Fitting a helical minibinder to an ABM domain protein

The site on this ABM domain-containing protein from Pseudomonadota posed a mixed chemical problem: a binder had to cover valine, proline and alanine side chains while accommodating the charges around them. Structures and binding outcomes here were all computed, not measured.

Target sequence: MIIREWRGRAARSRTAQYPTHFRTNVVPELRNVPGFLGATLSKREDGEQVEFVVLTRWQSMEAVRAFAGADPGRAVVEPGAVAALNDYDHTVRHYEIIEDIAPE

Starting binder, 74 residues: MSELEKMKKEMREELREILDEMEEFAKEMFKLFEKMLEEGVGEEIEEEVEEARQEFLQIMNRLHRLVRKAKKAL

Backbone model:
Amino acid sequence: MIIREWRGRAARSRTAQYPTHFRTNVVPELRNVPGFLGATLSKREDGEQVEFVVLTRWQSMEAVRAFAGADPGRAVVEPGAVAALNDYDHTVRHYEIIEDIAPE
Amino acid sequence: MSELEKMKKEMREELREILDEMEEFAKEMFKLFEKMLEEGVGEEIEEEVEEARQEFLQIMNRLHRLVRKAKKAL
């Protein structure tokens, strides 16, 4: 299983705009991709900005490429995210899950 | 590699460049909308500018997604 990691930052005065874009535009697309296993959108206060991290989980890198294309390490950032953020990753990291521990 | 596969590869790269250009264009248009709102053009005009900004973002997001779909189809 693969984790795909991407980050962006917004002004503290505009913290609702990126989550709205994520929920309304990104989530519906993800749900239609075979091999998509789930996502989390998280945030952290960082001075005058809020940092968002999107972690998506995938069955394999083949599933990631079905979503992201042949060069999955290059970020393709929709205009809605560009409008919501002051700064964001232009590259994307992928991690192989080697331990996945549940409480039970 | 066949000539067809070479042409498809070149077309995919051109579509990727178009996606990048659309992202940069959105940035510039967003700056323009913010500048218009900062110039104090009046409440009525400010309301129309905000409406236009929202419509622009909706259309650009839709078009950006269509280009991504076209690229995947190659």

The binder's two helices lay across the target's V76 to A83 stretch, with target R74 near the first helix and E29 near the second.

The complex with the N61->S + H64->W + R65->Y variant was predicted to be far tighter than with the starting design. On the second helix, H64 had touched target E78 and P79; tryptophan also reached V76 and V77, plausibly burying more nonpolar surface. S61 gave up a hydrogen bond to the target's G80 backbone, and Y65 lost the arginine's salt bridges to E29 and E78. Binder E23 gained a hydrogen bond to target Y88. No replacement could be credited alone, and all three were carried forward.

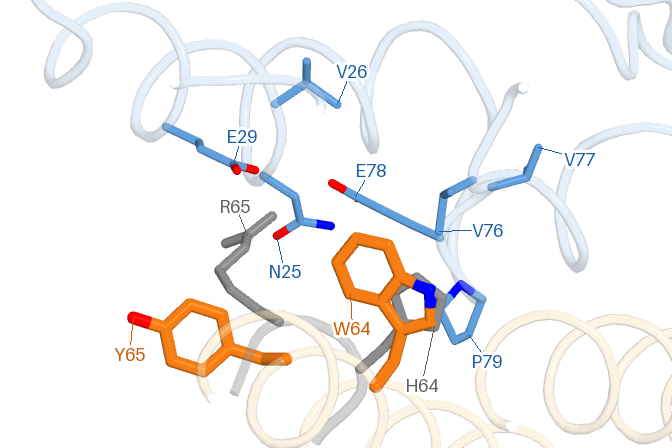
H64->W and R65->Y near target N25, E29 and V76 to P79, with old side chains gray, new ones orange and target residues blue. In every panel, a dashed line is a polar contact in that particular model; the text counts only contacts that most of the models share.

As far as predicted binding went, E23->K + K27->M + L57->I was very detrimental. The variant had no reliable placement on the target. On the first helix, E23 had hydrogen-bonded to target Y88 and K27 had lain against V82 and Y88; on the second, L57 had covered P79 and A83. Either the charge reversal or the reshaped packing could have been responsible.

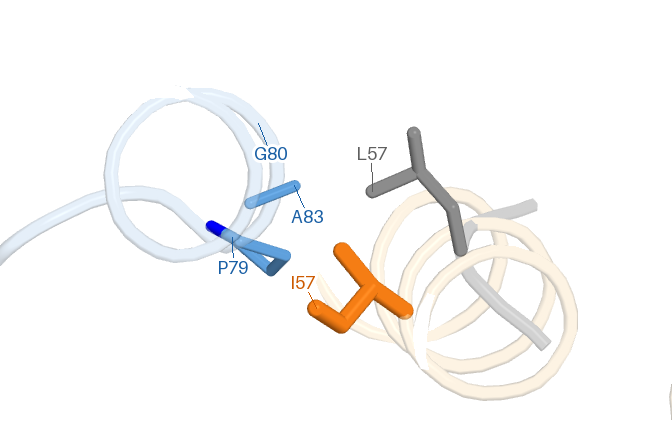
L57->I beside target P79, G80 and A83.

The modelled outcome of E23->Y + F30->M was a strongly destabilized complex. No dependable pose emerged. Binder F30 had rested on target V82 and A83, and flexible methionine may have replaced its flat ring poorly, though tyrosine could also have disturbed the contact between position 23 and target Y88.

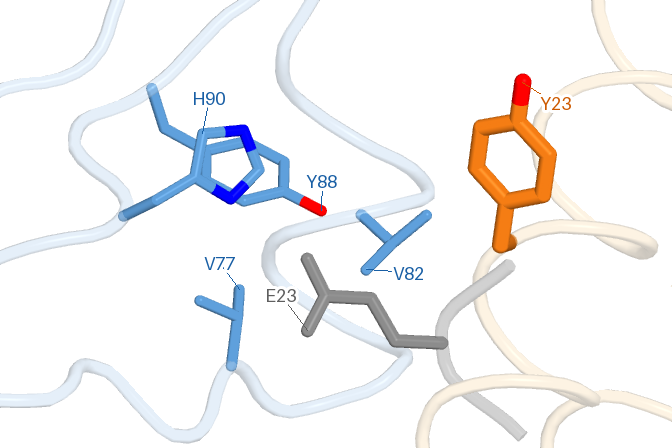
E23->Y near target V77, V82, Y88 and H90, laid onto the earlier design's pose.

Following R16->K + E23->Q + L57->I, the computed complex was much less stable. Binder R16 had sat against the like-charged target R74, and lysine kept that charge. Glutamine removed the charge at 23, while isoleucine moved a branch toward the backbone at 57. These were conservative changes, and with the binding geometry uncertain, the contacts could not explain the loss.

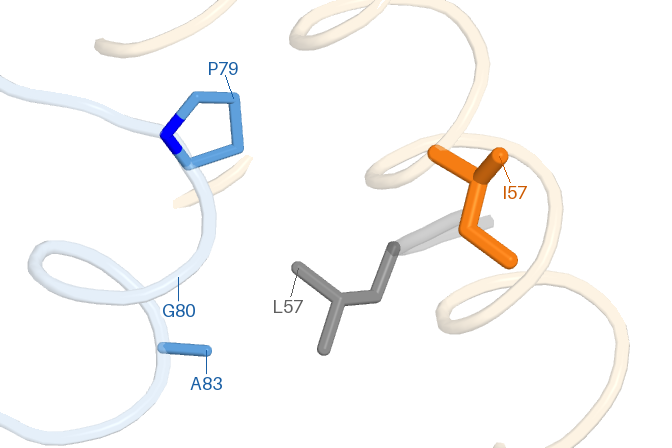
L57->I with target P79, G80 and A83, overlaid on the earlier design's pose.

L19->F + K27->M + F30->I in the binder was expected to lower affinity sharply. No convincing pose was found. The original residues had touched target V76, V82, A83 and Y88. All three replacements were hydrophobic, which suggested that shape mattered as well as nonpolar character.

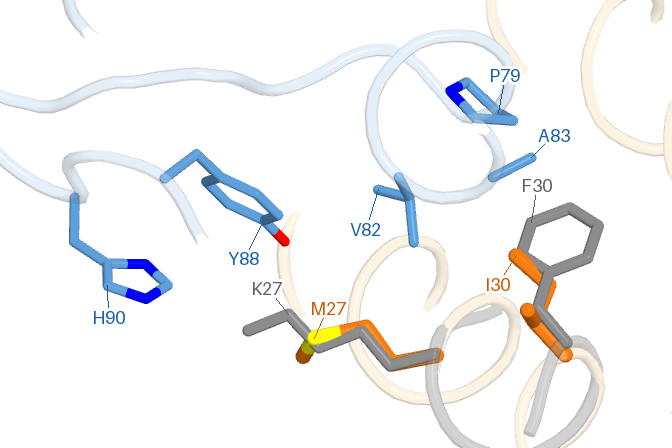
F30->I and K27->M facing target P79, V82, A83, Y88 and H90.

It seemed that K27->V + F30->Y + S61->W left predicted affinity far lower. This variant also lacked a trustworthy pose. Valine shortened the side chain that had reached target Y88, tyrosine added a hydroxyl near nonpolar V82 and A83, and tryptophan may have crowded P79 and G80, which serine had only grazed.

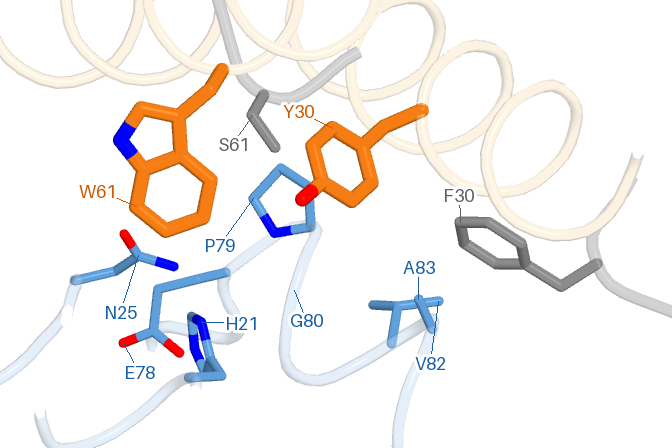
S61->W and F30->Y near target H21, N25, P79, G80, V82 and A83.

The K27->R + R53->K + L57->W variant was predicted to bind less tightly than the running best. R27 added target H90 to its neighbors, and W57 covered the same P79 and A83 as leucine. However, K53 lost the arginine's hydrogen bond to the target's A83 backbone, and binder W64 came off V77. Those losses may have outweighed the added contact.

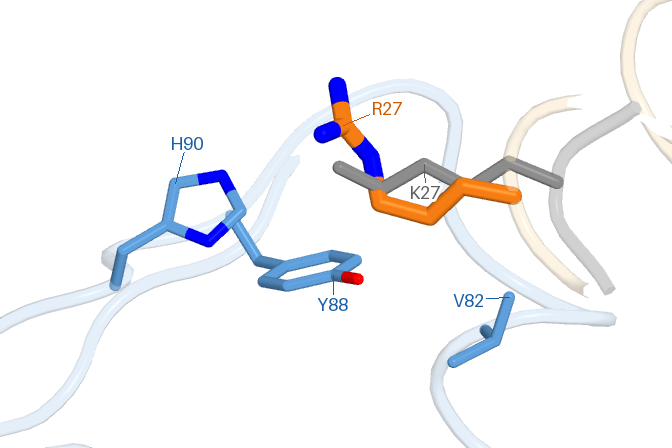
K27->R beside target V82, Y88 and H90.

For predicted binding, M7->L + K72->R was beneficial. Position 7 had no lasting target contact before or after. Near the binder's C-terminus, R72 kept the lysine's salt bridge to target E29 and hydrogen bond to the A66 backbone, but lost the bond to F67. The contacts did not explain the gain. This variant became the running best.

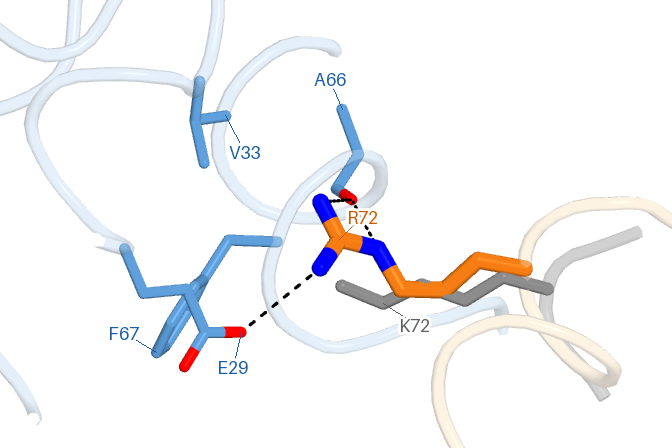
K72->R near target E29, V33, A66 and F67.

The computed outcome of D20->E + I45->E was a greatly destabilized complex. No reliable pose remained. Binder D20 had formed a salt bridge with target R74, and glutamate's extra methylene may have misplaced the charge. I45 had been clear of the target, though an effect on the binder's fold could not be excluded.

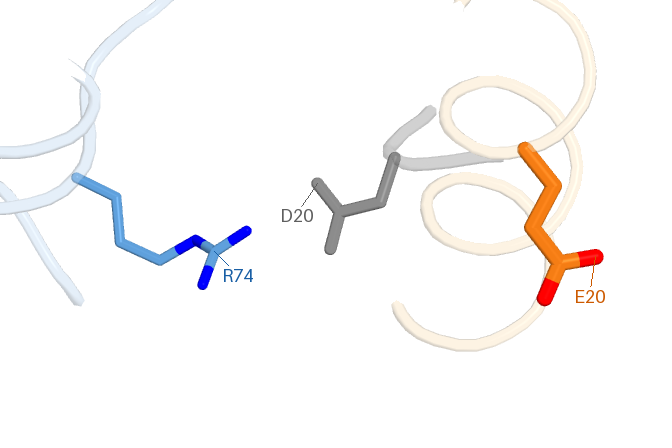
D20->E and target R74, shown on the earlier design's pose.

Following E23->W + E34->D, the modelled complex was far less stable. W23 lay against target V77, Y88 and H90, and D34 made a new salt bridge to R14. However, the hydrogen bond from position 23 to Y88 disappeared, as did binder K27's packing on that ring. Tryptophan and lysine may have competed for space, although the contacts did not clearly account for so large a drop.

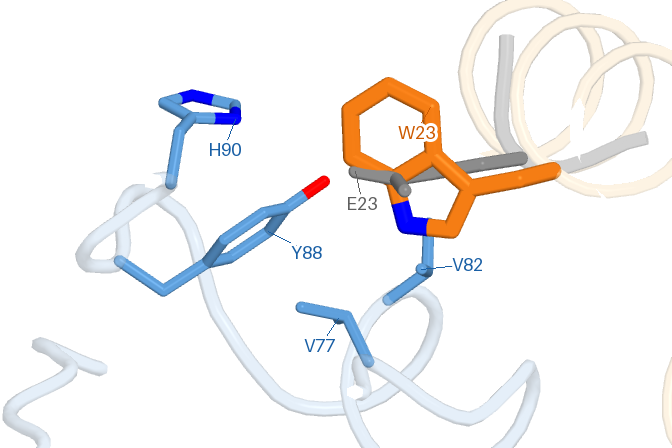
E23->W among target V77, V82, Y88 and H90.

E23->W + K27->E + I45->E was expected to raise affinity. Here W23 spread across target R74, A75, V77, Y88 and H90 and hydrogen-bonded to Y88. One helical turn away, E27 kept the lysine's packing on V82 and Y88 and added hydrogen bonds to Y88 and H90. E45 stayed off the interface, while binder Y65 gained contact with target N25 and E29. Since W23 had fared poorly alongside K27 and D34, its value apparently depended on context, plausibly on the neighboring glutamate. All three replacements joined the running best.

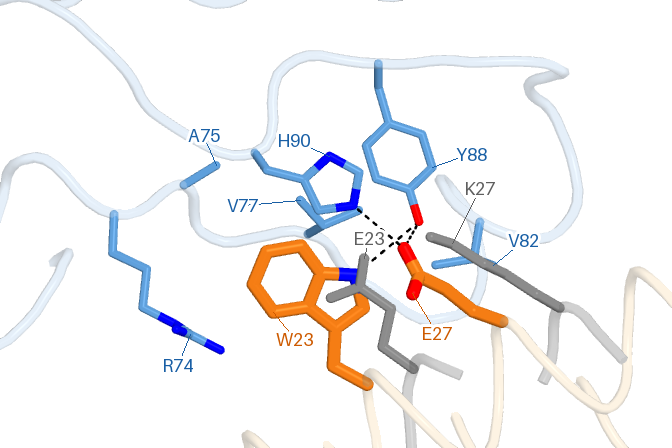
E23->W and K27->E with target R74, A75, V77, V82, Y88 and H90.

It appeared that D20->E + A26->Y + E34->D left computed affinity much lower. The model could not place this variant with confidence. In the running best, D20 and E34 paired with target R74 and R14, and both acids changed length. Binder A26 had only brushed target V82, perhaps in a gap too narrow for tyrosine.

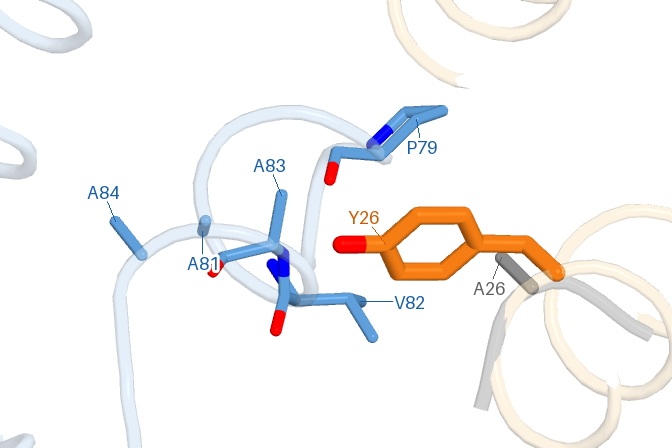
A26->Y near target P79 and A81 to A84, laid onto the earlier design's pose.

The L4->E + D20->E + A26->Y variant was predicted to bind far less tightly than the running best. Its pose was uncertain too. L4 had made no steady contact, which pointed toward the lengthened acid facing target R74 or the ring introduced near V82.

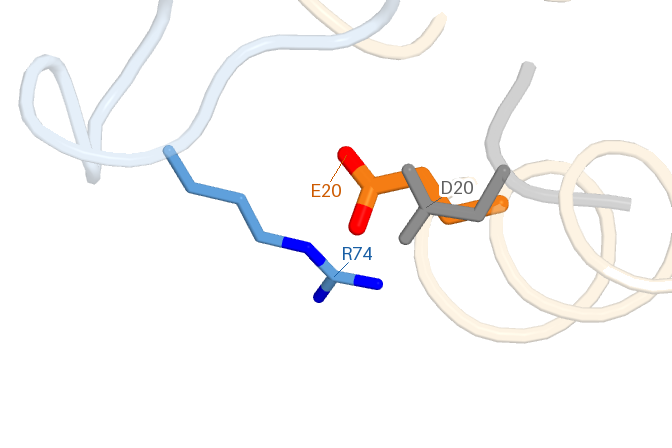
D20->E beside target R74.

For modelled binding, A26->Y + E28->I + E34->D was strongly detrimental. It gave no credible pose even with binder D20 intact. E28 had not engaged the target, leaving bulk at 26 or the shorter reach toward target R14 as likelier causes.

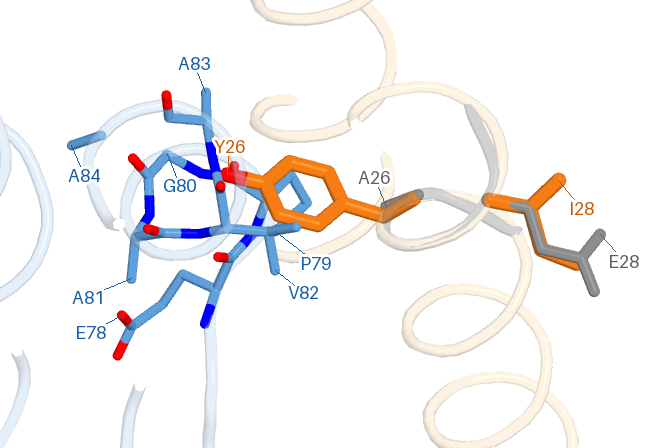
A26->Y and E28->I near target E78 to A84, overlaid on the earlier design's pose.

The predicted outcome of D20->E + A26->G + E34->R was severe destabilization of the complex. No firm placement emerged. Besides altering the pairing with target R74, the variant put a positive charge opposite R14 and a glycine, which tends to weaken helices, within the first helix.

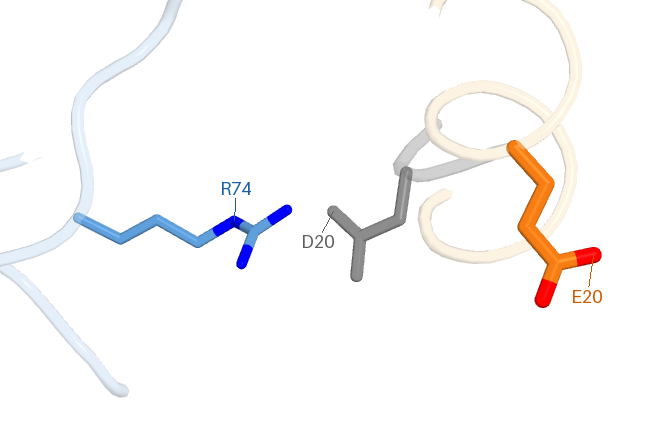
D20->E opposite target R74, shown on the earlier design's pose.

Following A26->Y + Q54->E, the complex was computed to be much less stable. It lacked a reliable pose although both arginine-binding acids were retained. Q54 had no steady target contact, so this was the clearest suggestion, short of isolating it, that tyrosine did not fit beside target V82.

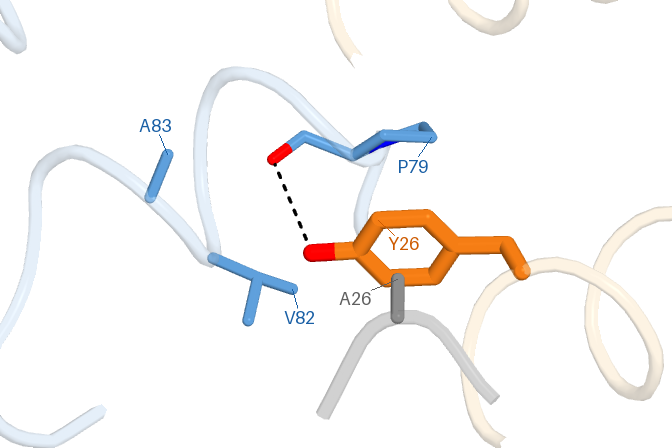
A26->Y next to target P79, V82 and A83.

The best design overall carried M7->L + E23->W + K27->E + I45->E + N61->S + H64->W + R65->Y + K72->R. It had a confidently modelled interface and was predicted to bind far better than the start.

Final binder: MSELEKLKKEMREELREILDEMWEFAEEMFKLFEKMLEEGVGEEEEEEVEEARQEFLQIMSRLWYLVRKAKRAL

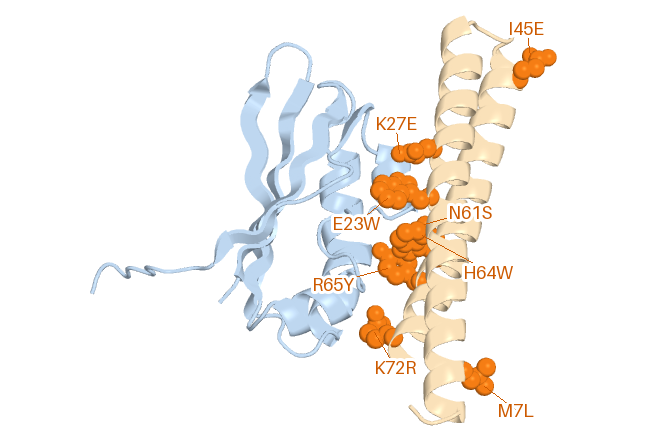
The whole final complex, with the target pale blue, the binder pale orange and side chains that differ from the start as orange spheres.

The predictions favored broad nonpolar coverage of the target's V77 to A83 stretch, by binder W64, F30, L57 and M60, together with W23 and the hydrogen-bonding E27 at target Y88 and H90. Around that center they favored complementary charges, with binder D20 facing target R74, E34 facing R14, and R68 and R72 facing E29. Binder R53 also anchored to the target's A83 backbone, and Y65 lay against N25 and E29.

They disfavored variants that lengthened D20, shortened or reversed the acid at 34, replaced F30 or L57, or exchanged A26 for tyrosine or glycine. Because replacements always came in groups, these cautions were inferences, but the modelled site appeared sensitive to side-chain length and shape even when charge or hydrophobicity was preserved.